Interviewer: The target is Toxin ParE1/3/4 from Micrococcales, possibly just one domain of it: MSVRRVVTSASADEDILGAIDYYVLSGAIDAASGFIDALQDAKDLIAEFPAIGSSRFALETEILDLRDVGVKRFPFIIFYTDDADAVRIHRVLHNSRDLPVGLAGA

The starting nanobody, numbered sequentially along its chain, is: EVQLVESGGGQVETGGSLRLSCQASGSISSLYLMAWFRQRPGKEREFVATIFWAKDRTTYGSSVKGRFTISRDNAKSTVYLQMNSLKPEDTAVYYCYALGTGIRSWGQGTQVTVSS

Predicted structure:
Amino acid sequence: MSVRRVVTSASADEDILGAIDYYVLSGAIDAASGFIDALQDAKDLIAEFPAIGSSRFALETEILDLRDVGVKRFPFIIFYTDDADAVRIHRVLHNSRDLPVGLAGA
Amino acid sequence: EVQLVESGGGQVETGGSLRLSCQASGSISSLYLMAWFRQRPGKEREFVATIFWAKDRTTYGSSVKGRFTISRDNAKSTVYLQMNSLKPEDTAVYYCYALGTGIRSWGQGTQVTVSS
């Protein structure tokens, strides 16, 4: 198996920054650090196994190649596609606050 | 490993200004952001400001917004905190913090004292 290049969209970058800002602003520095580590672990996972993510939201969003994987121990879900040039992360959304409104803008 | 060296602390009158600097060295290529925190006497360490290393994104604590400005000079691997309109309640030890993949580093702290 070859490891795929993983890239983040501008929207995903803003989602990630918002999550980090939230944890830092609330004084939860360990949570911000843990989130960054768990996010990197999830990126590494989909780089090696792009097909591992769930297709649960593909039908609901009518984005047939959409997959998702959770950020372990954090209430965030990575939404991505396995594109020809890279695995592309489109959003990193809080599972109880941002769904399905966040996906509507995909 | 990232090392952080803070400078610029000192004593200043109410209404005055100070500029803190934090120079990062080591393996900074995996850095996501740098931040300033402070610990006021008898209080827990609290958030002051963040700046992302690869983006022009900043965030401020509510008590300093509009008075403090965080900035960076990536060529010098340095982050600055410009502190204007200082108040006695800004008296604290200010800490620089670096966060990234495999990076969680604190500086030694620099004392800022704002006199009445």

Designer: All the structures and binding effects we discuss are computed predictions, not measurements.

Interviewer: The first candidate is R104E, in the nanobody's CDR3. What does reversing that charge do?

Designer: It is predicted to be neutral, so we keep the starting design. With either arginine or glutamate, the nanobody has no reliable placement on the target, and I can't assign this side chain a partner.

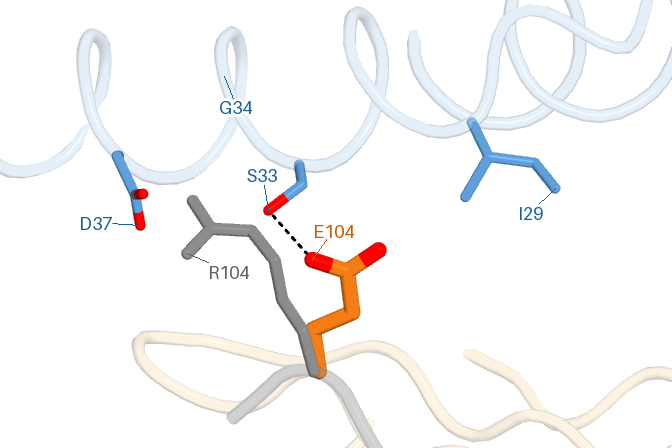
R104E near target I29, S33, G34 and D37, with the old side chain in gray, the new one in orange and target residues in blue. Here and below, any dashes link polar atoms that lie close in one sampled model; the description keeps to bonds found in a majority of the models.

Interviewer: What about Y32I, in CDR1?

Designer: The prediction is neutral here too, and the mutation is left behind. Isoleucine replaces an aromatic ring and its hydroxyl with a smaller, branched hydrocarbon, but the docking remains uncertain.

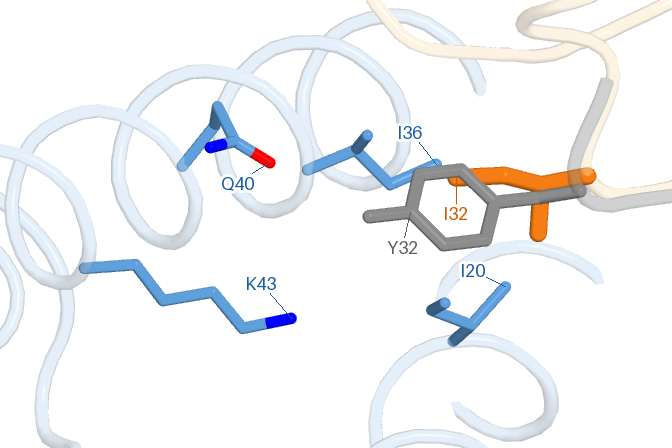
Y32I with target I20, I36, Q40 and K43.

Interviewer: And its CDR1 neighbor, with L33M?

Designer: Predicted binding stays about the same, so leucine remains. Methionine is similarly hydrophobic, though unbranched and more flexible. Neither version settles into a trustworthy complex.

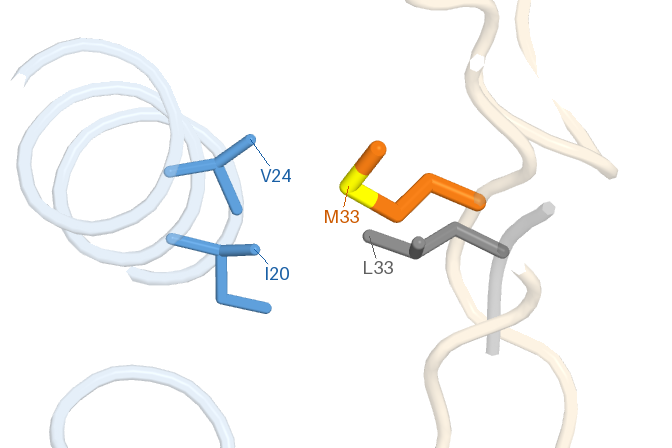
L33M beside target I20 and V24.

Interviewer: How does R57D fare, in CDR2?

Designer: It is predicted to be deleterious and is dropped. The target carries many acidic residues, so trading a positive charge for a negative one could be unfavorable. That is an inference from composition alone, because the placement is uncertain before and after.

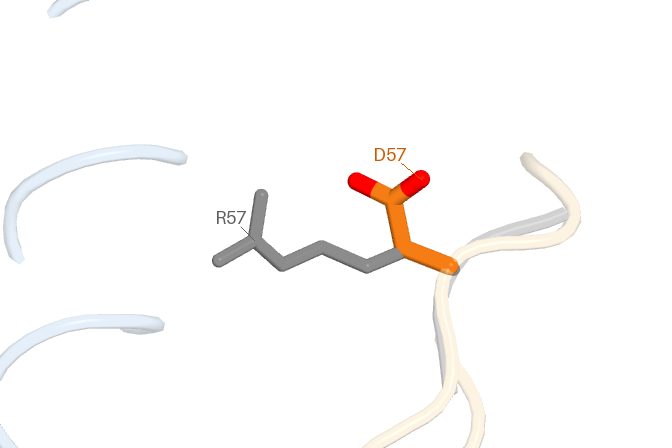
R57D, with the old binder laid onto the new pose and no target residue close enough to draw.

Interviewer: Back in CDR1, what happens with Y32F?

Designer: This is predicted to destabilize the complex, so tyrosine stays. Only the hydroxyl is removed, but I can't call that hydroxyl essential, since isoleucine lacks it too and is neutral. There are no dependable contacts to explain the difference.

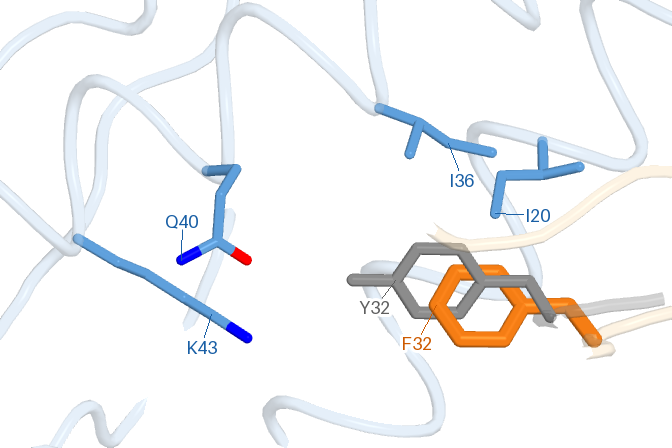
Y32F among target I20, I36, Q40 and K43.

Interviewer: Suppose we combine Y32H in CDR1 with R57Q in CDR2?

Designer: Together they are predicted to be deleterious, and neither is kept. Histidine gives a smaller, more polar ring, while glutamine removes a positive charge. The docking is unresolved, and with both changed at once I can't say which is responsible.

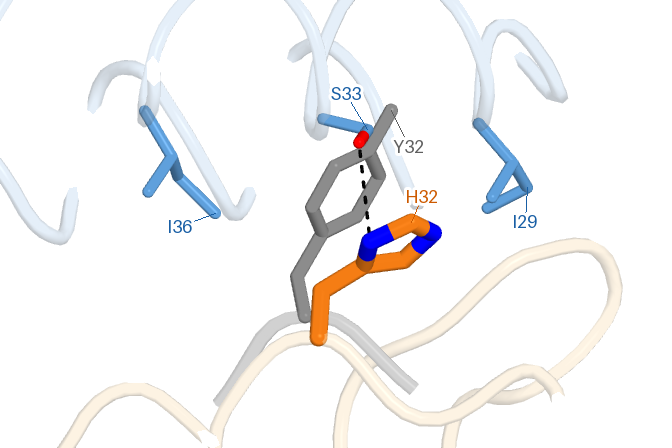
Y32H with target I29, S33 and I36, the old binder laid onto the new pose.

Interviewer: What comes of F52E in CDR2 together with L99R in CDR3?

Designer: The pair is predicted to destabilize the complex and is discarded. Both mutations turn hydrophobic side chains into charged ones, which are costly to bury without a partner. That could matter at either position, but no credible binding geometry shows it.

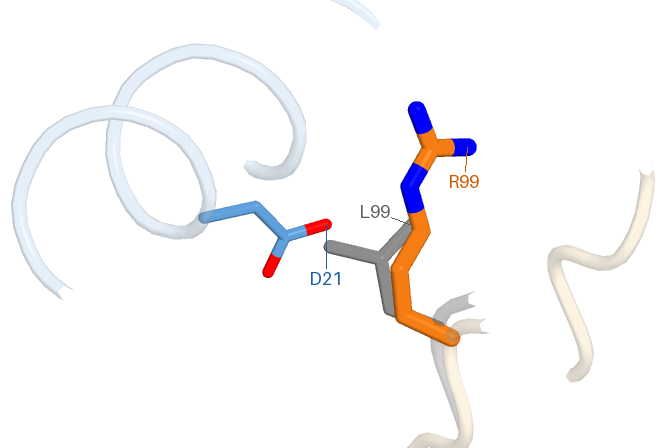
L99R near target D21, with the old binder laid onto the new pose.

Interviewer: How about K55D, in CDR2?

Designer: A deleterious effect is predicted, so we retain lysine. As with R57D, a basic residue in this loop becomes an aspartate, which may suit an acidic target poorly. The placement is still too doubtful to identify a particular repulsion.

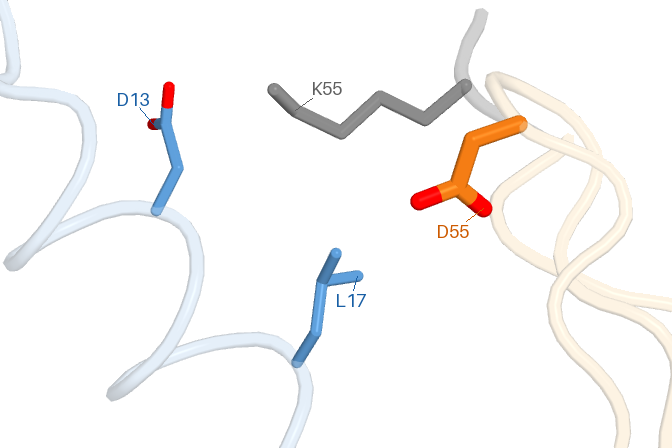
K55D beside target D13 and L17.

Interviewer: And L99Y alone, in CDR3?

Designer: It is predicted to be deleterious. Tyrosine is bulkier than leucine and adds a polar tip, but without a settled complex I can't tell whether either matters. The starting sequence remains the best design so far.

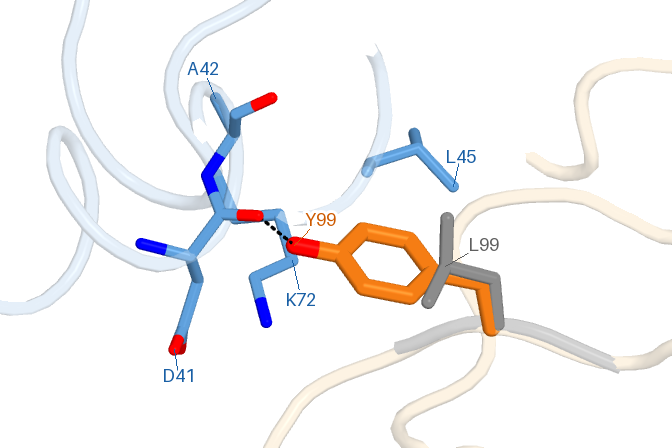
L99Y with target D41, A42, L45 and K72, the old binder laid onto the new pose.

Interviewer: Staying in CDR3, what does G102R do?

Designer: It is predicted to stabilize the complex, and this becomes the best design so far. With glycine there is no side chain and no reliable docking. With arginine the nanobody takes up a defined position, and R102 forms salt bridges with the target's D41 and D44.

Arginine's long side chain ends in a broad, positively charged group that can engage neighboring carboxylates. I infer that this anchors CDR3 to an acidic patch.

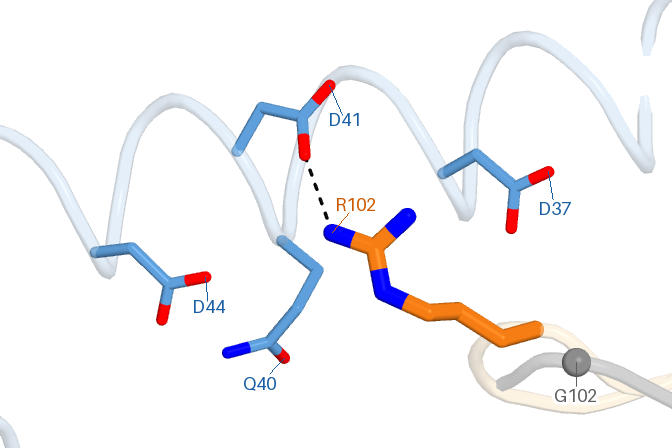
G102R with target D37, Q40, D41 and D44.

Interviewer: With R102 in place, what about W53F in CDR2?

Designer: That is predicted to be deleterious, so tryptophan stays. Neither ring makes a lasting contact with the target. Elsewhere, the nanobody's Y32 loses its packing against target I16. The smaller ring may affect how the neighboring loops sit, but any such effect is indirect.

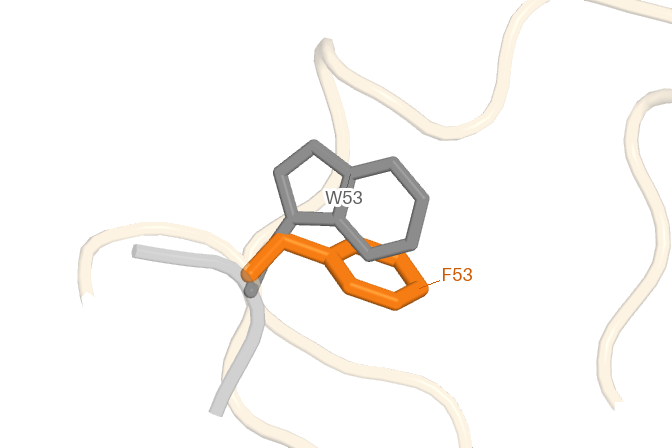
W53F, with no target residue close enough to draw.

Interviewer: What is the outcome for T101M, in CDR3?

Designer: The prediction is that it destabilizes the complex, and we don't keep it. Threonine rests against the target's Q40, whereas with methionine the whole placement becomes uncertain again. A short, polar residue may fit this spot, right beside R102, better than a long hydrophobic one.

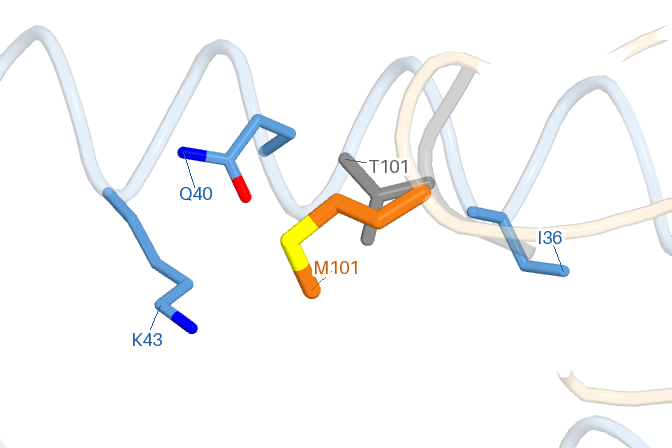
T101M near target I36, Q40 and K43.

Interviewer: And Y97L, at the base of CDR3?

Designer: It is predicted to be strongly beneficial, and joins G102R in the best design so far. Tyrosine and leucine both lie against the target's I29, so that partner is unchanged.

The differences are elsewhere. The nanobody's framework residue F37 now meets target V24 and the loop residue G27, while framework F47 meets target L25. In exchange, the nanobody's T59 leaves L25, and its L99 leaves S33 and I36. My inference is that the smaller leucine keeps a hydrophobic contact with I29 while letting the framework's aromatic rings settle against the target.

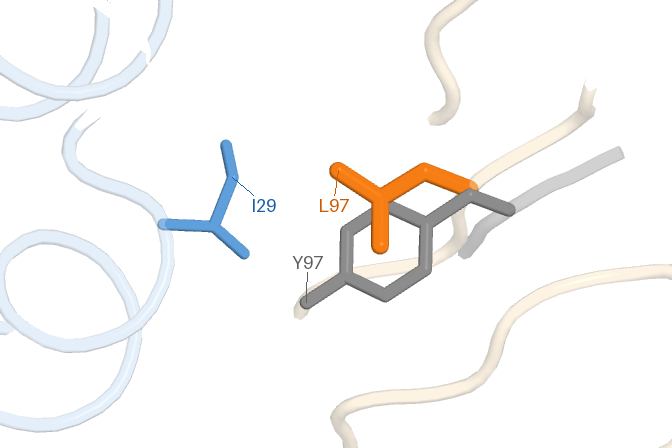
Y97L against target I29.

Interviewer: What happens with R57K in CDR2 plus R104K in CDR3?

Designer: The combination is predicted to be beneficial, and both are carried into the best design so far. R57 forms salt bridges with the target's E14 and D21 and lies against L17, whereas K57 only grazes D21. K104 does what R104 does, resting on target I29 and S33 and pairing with D30. The nanobody's T50 also loses contact with target V24.

Both positions stay positive, which suits their acidic neighbors. But the contacts that change are losses, so they don't explain the predicted gain, and neither mutation can take the credit alone.

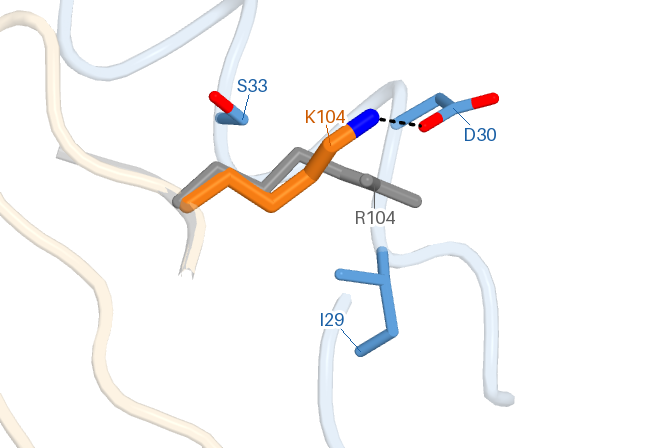
R104K with target I29, D30 and S33.

Interviewer: How does W53F behave on this background?

Designer: Here it is predicted to be neutral, and it isn't adopted. Position 53 still has no persistent target partner with either ring, although the nanobody's L99 regains contact with target I36. The same mutation is predicted to be deleterious on the earlier background, so its effect seems to depend on the surrounding interface.

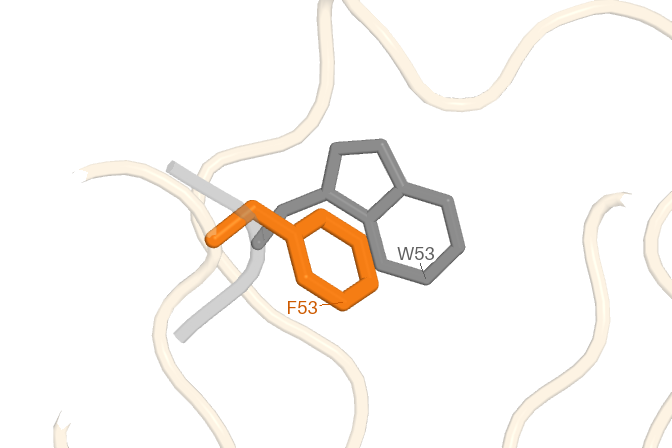
W53F, with no target residue near enough to be shown.

Interviewer: What about L33A, in CDR1?

Designer: It too is predicted to be neutral, so leucine stays. L33 only brushes the target's I20 and V24, and alanine has no consistent contact. Meanwhile the nanobody's K57 comes to rest against target D21. With methionine also neutral earlier, position 33 appears to contribute little.

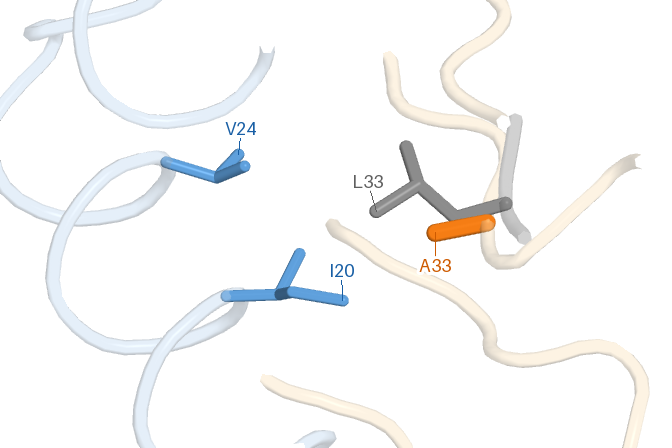
L33A near target I20 and V24.

Interviewer: Which design comes out best overall?

Designer: The one carrying R57K, Y97L, G102R and R104K. It is predicted to bind far better than the starting nanobody, with a confidently modelled interface.

Its sequence is: EVQLVESGGGQVETGGSLRLSCQASGSISSLYLMAWFRQRPGKEREFVATIFWAKDKTTYGSSVKGRFTISRDNAKSTVYLQMNSLKPEDTAVYYCLALGTRIKSWGQGTQVTVSS

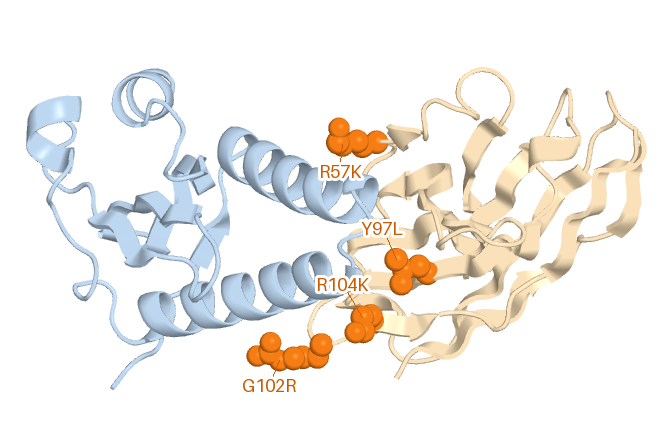
The whole final complex, with the target in pale blue, the binder in pale orange and side chains that differ from the start as orange spheres.

Interviewer: So what does this target want from a binder?

Designer: The predictions favor hydrophobic side chains over a largely helical surface, with positive charges meeting the acidic residues around it. The nanobody's Y32 covers target I16, L17, I20 and I36, and its F52 lies against L17, I20 and D21. Framework F37 and F47 cover the target's V24, L25 and G27 between them. The nanobody's F37, L97 and W106 converge on target I29, where leucine at 97 is strongly favored over tyrosine.

For charge, the clearest case is arginine at nanobody position 102. In the final model it forms salt bridges with target D37 and D41, along with hydrogen bonds to D37 that involve the backbone. The nanobody's K55 pairs with target E14, and its K104 with D30. Small polar residues complete the interface, with T59 hydrogen bonding to target D21 and T101 resting on Q40.

The predictions argue against aspartate at nanobody positions 55 or 57, methionine at 101, phenylalanine at 32 and tyrosine at 99. Of those, all but the result at 101 come from uncertain dockings, so their structural causes remain open. Changes at 33 and 53 bring no predicted gain. What the models favor is a nanobody that keeps its basic residues facing the acidic patches and leaves room for its aromatic rings to reach the hydrophobic surface.